Mutating a minibinder against a bacterial DUF2442 domain-containing protein

Target sequence: MECISIVEARYIKDYQIFLKFNTGETGEVDLRDLVYKYSIAEPLRYPEAFSHFYLDSWPTLAWDCGFDVDPESLYFRATGKSLWDTKAS

Starting binder: GLNLSKEEKKKIADKFIEKIKKILGEEIFKKLLEEPDLMYSILKREIKKNYDKLKKLAEEYKKDPKLRAAIENMKGGRPRIAHYILKYFLKNQ

Modelled complex:
């Protein structure tokens, strides 16, 4: 069973993070849309707070306010690749 | 090994996934498929809420070679829900 996870995350600027995945693939993501989409992420709506992310036990991106980001969504945002089709069941 | 046909694997996997759906409820299960950005967050909460029931399913999976063969490499949103739950319990053994 293969599940995507984050092996390295580095803050770039604004809402941008460099990611390396357990597949060896890398990419940069801009998470502004997610930070402004969800109310739990309201404390992150300035870059300094956003920059204090950590890798949780999965691992994926998480913050002390309780916001986290789905690791396969990060993989798609960073690489343009989807491991599963949302239309398939 | 077990030599299960593609159709046999699908039937076994679908039956197991339906057990997960019954535990989570149809509304939550639909939301997981419609909002993949939230799948991880929702499943963490649902695992805490339904811990004993989902743990029993993870133990069933662990003990059943046909079930493992049917689900391990299955693709799609429905199997992904199962994979997240199974990783949670099997990683923390």

All structures and binding outcomes here were predicted by computation, and none was measured.

Trial 1 made M39A and K75Y in the starting binder, the first reference. M39, in helix 3, lay against target W84, and the loop residue K75 grazed target L83. The pair was predicted to be neutral and was not kept. A39 only brushed target D70 and W84, while Y75 gained no real hold on L83.

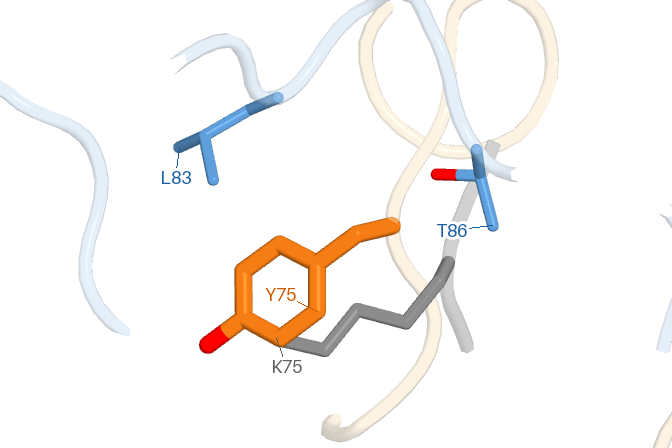
K75Y near target L83 and T86, with the old side chain gray, the new one orange and target residues blue. These views use one predicted model apiece and draw its polar contacts as dashes; the text follows the consensus of the predictions, so the two can differ.

Trial 2 paired K75Y with R80K. R80, in helix 6, rested on target E72 and W84 and formed a salt bridge with E72. Predicted binding was stronger, and this became the reference. K80 kept both neighbors without the salt bridge, Y75 reached target M1, and binder H83 and Y84 picked up target W84 and E72, respectively, although a few other contacts lapsed. The smaller cation may have let helix 6 settle differently, but neither mutation was tested alone.

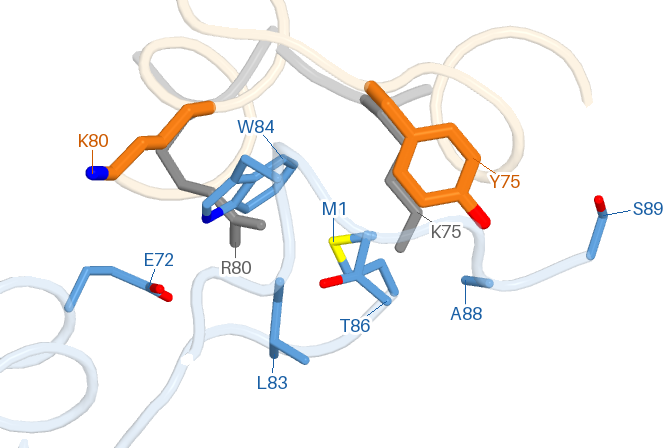
R80K and K75Y among target M1, E72, L83 and W84.

Trial 3 combined L38F and K80Y. Binder L38 sat in a loop against target Y38, and K80 lay on target E72 and W84. The calculation strongly disfavored the variant and found no reliable binding arrangement. A bulky, uncharged ring at position 80 may have fitted poorly beside acidic target D70 and E72, though the two effects could not be separated.

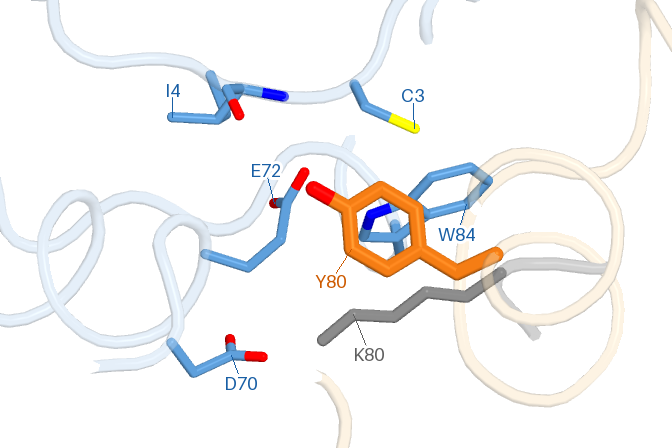
K80Y, overlaid on the reference pose, with target D70, E72 and W84.

Trial 4 introduced D37K and Y40Q. The loop residue D37 hydrogen-bonded to target S73. Y40, in helix 3, contacted target W58, T60, D68, D70 and P71, and hydrogen-bonded to D56 and, through backbone, to D70. Predicted binding was far weaker, with no dependable model of the complex. Glutamine probably could not fill the ring's place, and lysine would have brought positive charge near target R77.

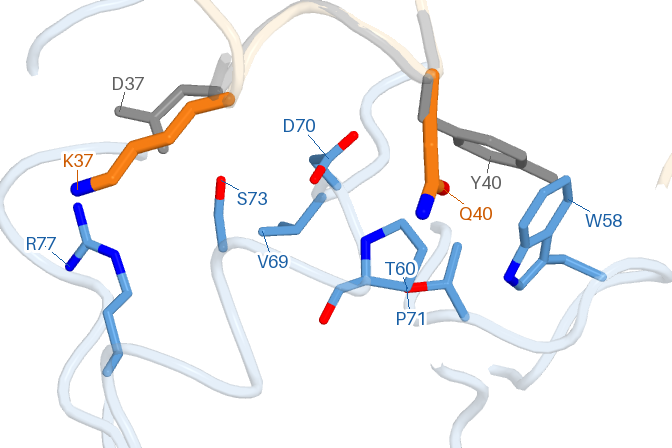
Y40Q and D37K, overlaid on the reference pose, with target W58, D70, P71, S73 and R77.

In trial 5, L38M and K80D replaced the leucine touching target Y38 and the lysine touching target E72 and W84. They were predicted to be highly deleterious. M38 added a contact with target F67, but D80 placed its negative charge close to target E72, and binder Y84 lost its contact with that glutamate. Charge repulsion was the likeliest cause.

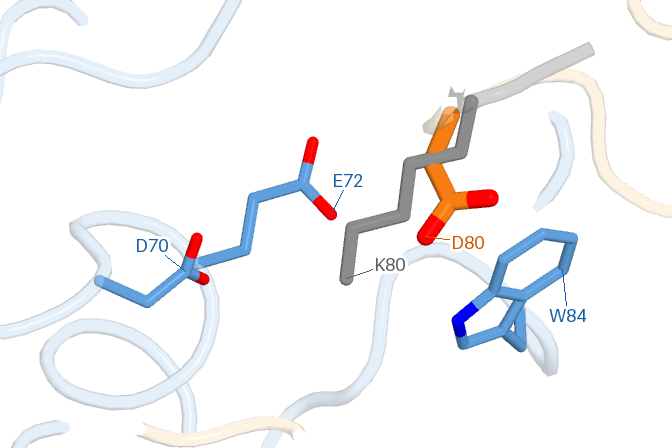
K80D beside target D70, E72 and W84.

Trial 6 tested Y40N and Y75D, exchanging the ring seated among target W58, T60 and P71 and the ring resting on target M1. The variant was heavily disfavored by the calculation, which could not place it with confidence. Both replacements were short and polar, so lost aromatic packing was a plausible explanation.

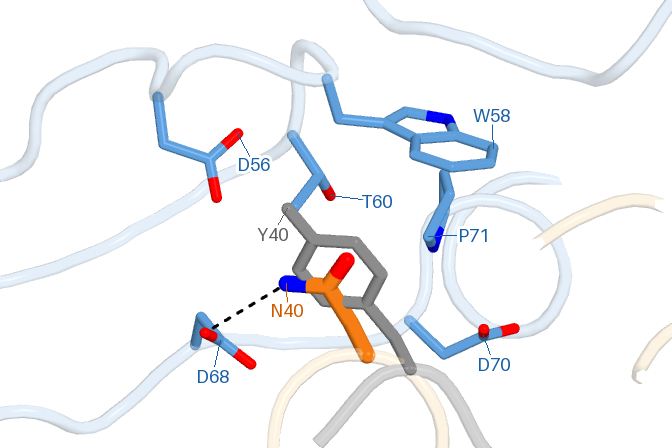
Y40N with target D56, W58, T60, D68, D70 and P71.

Trial 7 brought back M39A, now with L86I in helix 6. In this reference M39 only skimmed target D70, and L86 had no lasting target contact. The calculation favored the pair, which became the reference. Neither new side chain added a contact. Elsewhere, binder D37 gained a backbone-to-backbone hydrogen bond with target D70, Y75 reached target L83, and binder Y84 met target P71. Any benefit was presumably indirect, through the seating of the helices.

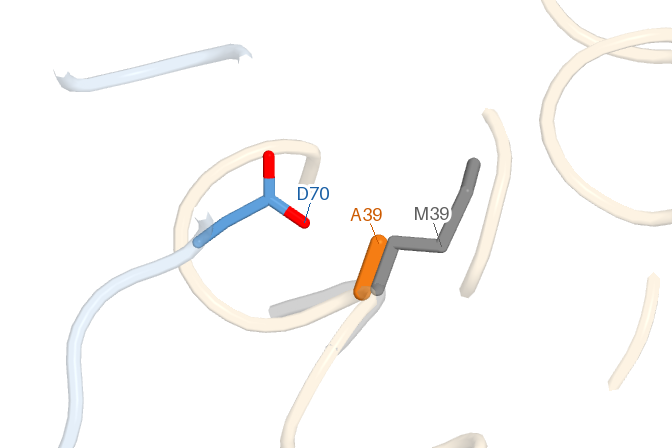
M39A next to target D70.

Trial 8 changed adjacent loop residues with P36S and D37Q. The backbone of P36 hydrogen-bonded to target S73. D37 now touched target L34, hydrogen-bonded to S73 and the D70 backbone, and formed a salt bridge with R77. Predicted binding became much weaker, and no trustworthy pose emerged. Glutamine removed the charge that paired with R77, and losing proline may have loosened the loop.

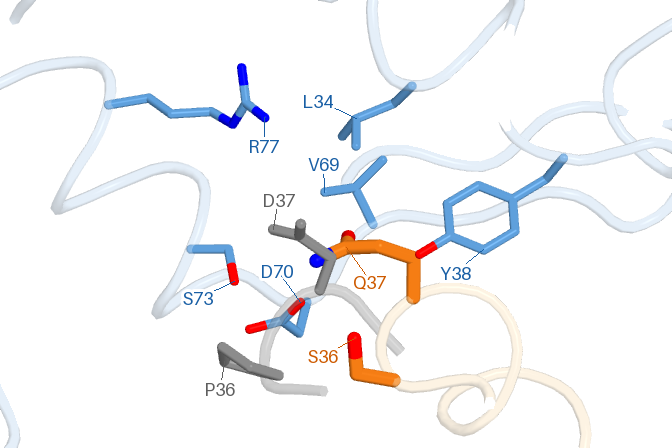
D37Q and P36S near target L34, D70, S73 and R77.

Trial 9 made Y40F and Y75N. The hydroxyl of Y40 bonded to target D56, and Y75 lay against target M1 and L83. This combination was predicted to be strongly deleterious. F40 stayed on target W58, T60, D70 and P71 but lost D56 and D68, while N75 merely grazed target W84 and T86. The hydroxyl may have been an important anchor, although the missing ring at position 75 could also have contributed.

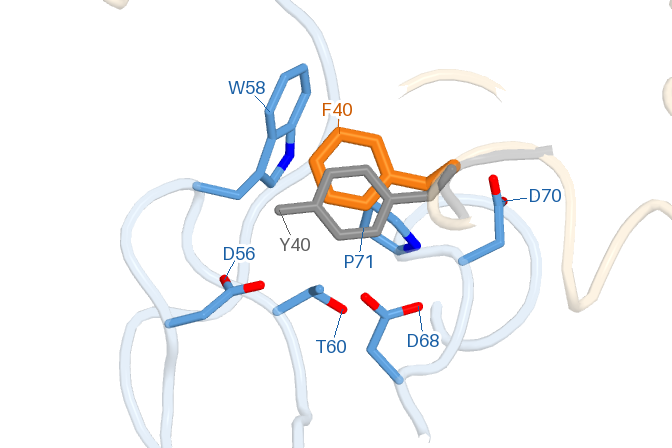
Y40F among target D56, W58, T60, D68, D70 and P71.

Trial 10 applied P79N and K80T in helix 6. P79 had no persistent contact, whereas K80 by now formed a salt bridge with target D70 besides touching E72 and W84. The calculation disfavored them by a wide margin. N79 stayed off the target, and T80 hydrogen-bonded to target E72 but lost D70 and W84. A short, neutral side chain seemed a poor substitute for lysine, though the proline change may also have mattered.

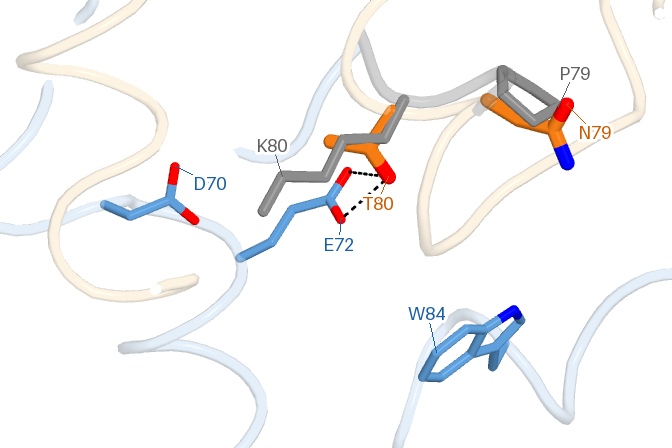
K80T and P79N with target D70, E72 and W84.

Trial 11 put A39L and K44M into helix 3, where A39 brushed target D70 and K44 formed a salt bridge with target D68. Predicted binding was far weaker, and the binder's placement was uncertain. Methionine could not preserve the charge pair, a likely cost. Branched leucine might have crowded its site, but size alone was no explanation, since methionine had been tolerated at position 39.

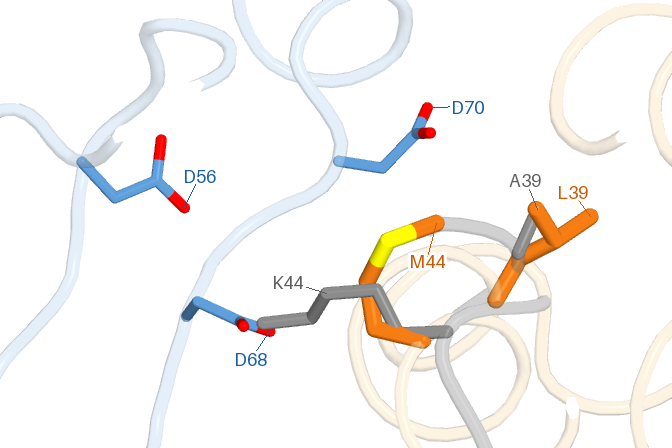
K44M and A39L near target D56, D68 and D70.

Trial 12 combined L38F with Y51P. L38 contacted target Y38, and Y51, in helix 4, had no regular contact with the target. The pair was predicted to be beneficial and became the reference. F38 spanned target Y38 and F67, and binder Y84 gained a hydrogen bond to the target E72 backbone, while K80 left target W84. Phenylalanine plausibly suited this aromatic patch, which pointed to K80Y as the problem in trial 3. The contacts did not reveal what P51 contributed.

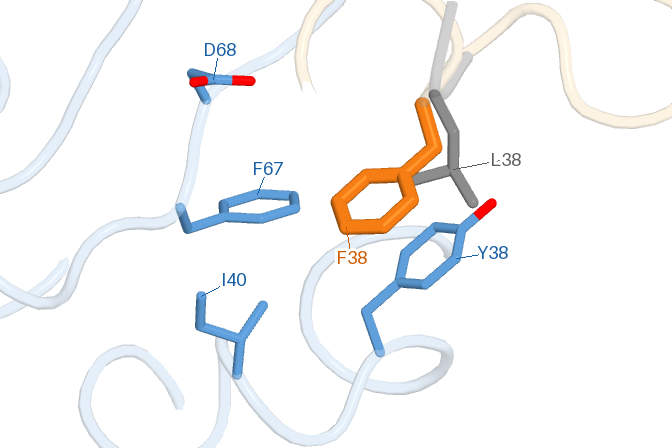
L38F with target Y38, I40, F67 and D68.

Trial 13 joined Y40F to S41Y. Y40 still hydrogen-bonded to target D56, and its helix neighbor S41 lightly touched target D68. The variant was sharply disfavored by the calculation. Y41 reached target I40 and G66 and made a backbone hydrogen bond with D68, but the binder shifted. F40 lost target D56, T60 and D68, and binder Y84 let go of target D70. The added bulk may have displaced a helix already missing its hydroxyl anchor.

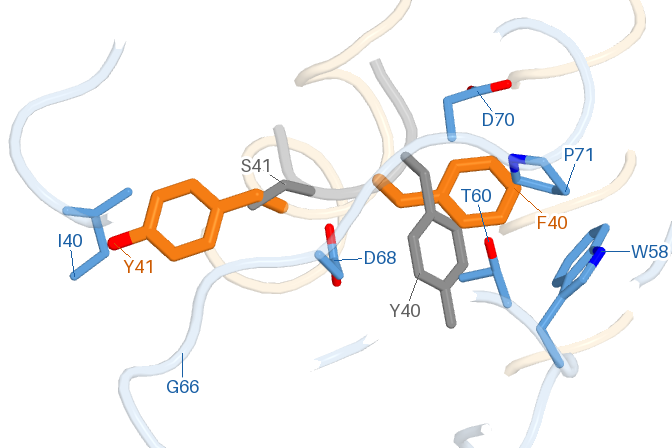
Y40F and S41Y with target I40, W58, T60, G66, D68 and D70.

Trial 14 altered two binder glutamates with E35D and E72L. The loop residue E35 hydrogen-bonded to target Y38, and binder E72, in helix 5, just reached target M1. Predicted binding was much weaker, with no credible pose. Aspartate may have been too short for the hydrogen bond, but these few contacts did not fully explain so large a change.

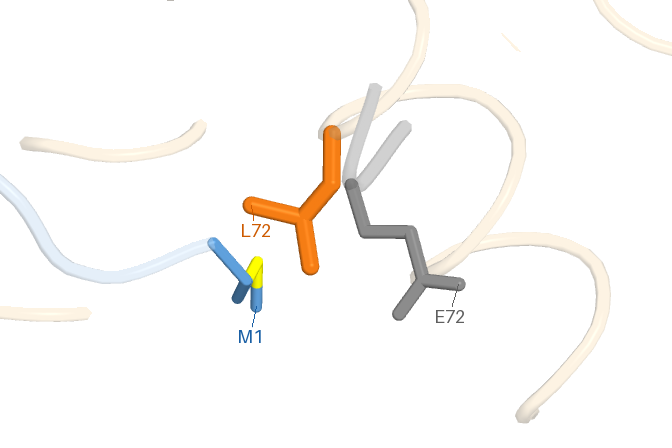
Binder E72L, overlaid on the reference pose, near target M1.

Trial 15 tried D37W and Y40N, replacing the aspartate bonded to target S73 and R77 and the tyrosine bridging target D56, W58 and P71. The mutations were predicted to be severely deleterious, and the complex could not be modelled reliably. Tryptophan offered bulk in place of a charge pair, and asparagine lacked the ring, so both anchors were probably lost.

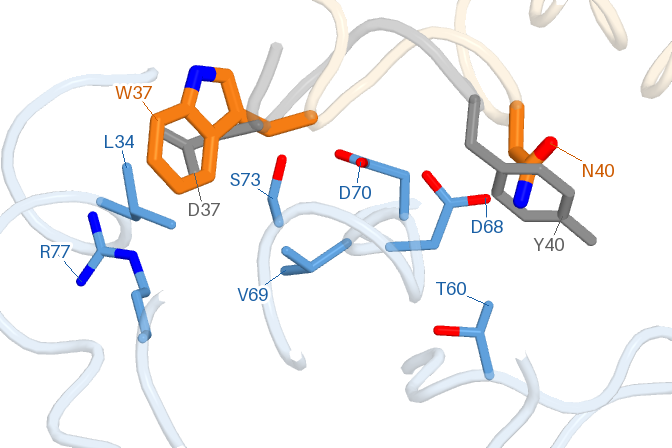
D37W and Y40N near target L34, T60, D68, D70, S73 and R77.

Trial 16 made F38A and K80R. F38 lay on target Y38 and F67, and K80 paired with target D70 and touched E72. The calculation strongly disfavored the result. A38 kept target Y38 but lost F67, whereas R80 preserved the salt bridge and added target W84. The lost aromatic packing looked the likelier cause, although arginine may have shared the cost.

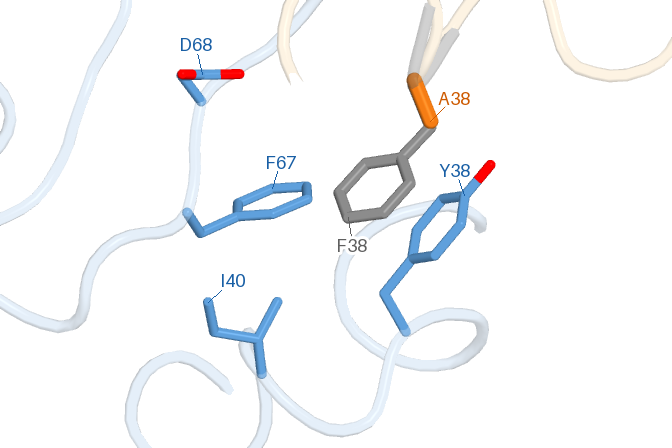
F38A with target Y38, I40, F67 and D68.

Trial 17 tested F38Y and E72K, at the ring contacting target Y38 and F67 and the binder glutamate grazing target M1. Predicted binding was weaker. Both new residues kept the old contacts, while S41 gained a hydrogen bond to target D68 and K80 regained target W84. The contacts did not explain the decline, which might have reflected an awkwardly placed hydroxyl or the charge reversal.

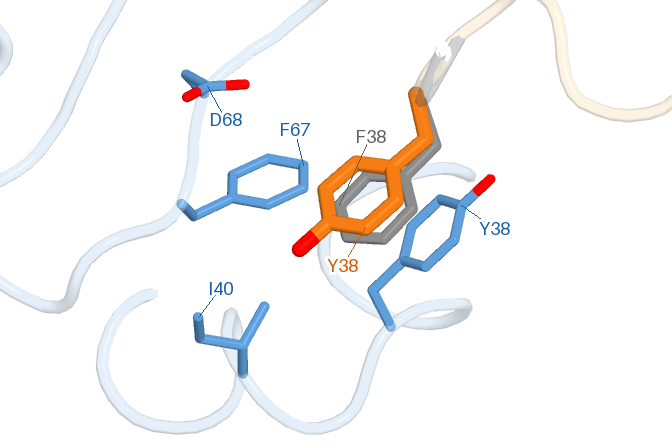
F38Y with target Y38, I40, F67 and D68.

The best design was that of trial 12, carrying L38F, M39A, Y51P, K75Y, R80K and L86I. Its interface was modelled with confidence, and its predicted binding was far stronger than that of the starting binder.

Final binder: GLNLSKEEKKKIADKFIEKIKKILGEEIFKKLLEEPDFAYSILKREIKKNPDKLKKLAEEYKKDPKLRAAIENMYGGRPKIAHYIIKYFLKNQ

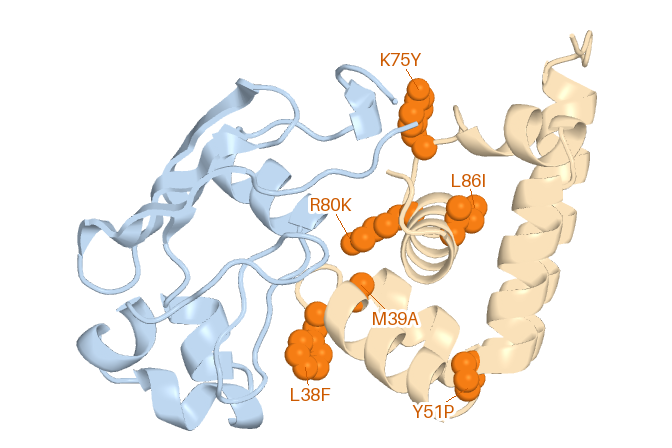
The final complex, with the target pale blue, the binder pale orange and the side chains that differ from the start as orange spheres.

For this target, the predictions favored aromatic side chains supported by complementary charges, though paired mutations left individual contributions uncertain. Binder Y40 sat among target W58, T60 and P71 with its hydroxyl on D56, and every variant replacing it had much weaker predicted binding. Phenylalanine at binder position 38 covered target Y38 and F67, and Y75 rested on target W84. Binder Y84 and K87, never mutated, also lay against target W58, with Y84 hydrogen-bonding to D70.

The favored charges were binder D37 facing target S73 and R77, K44 facing target D68, and K80 beside target D70 and E72, with binder E35 reaching target Y38. Alanine sufficed at position 39. The predictions argued against removing those charges, putting an acid or an uncharged residue at 80, shrinking the rings at 38, 40 or 75, dropping the hydroxyl at 40, or adding bulk at 41.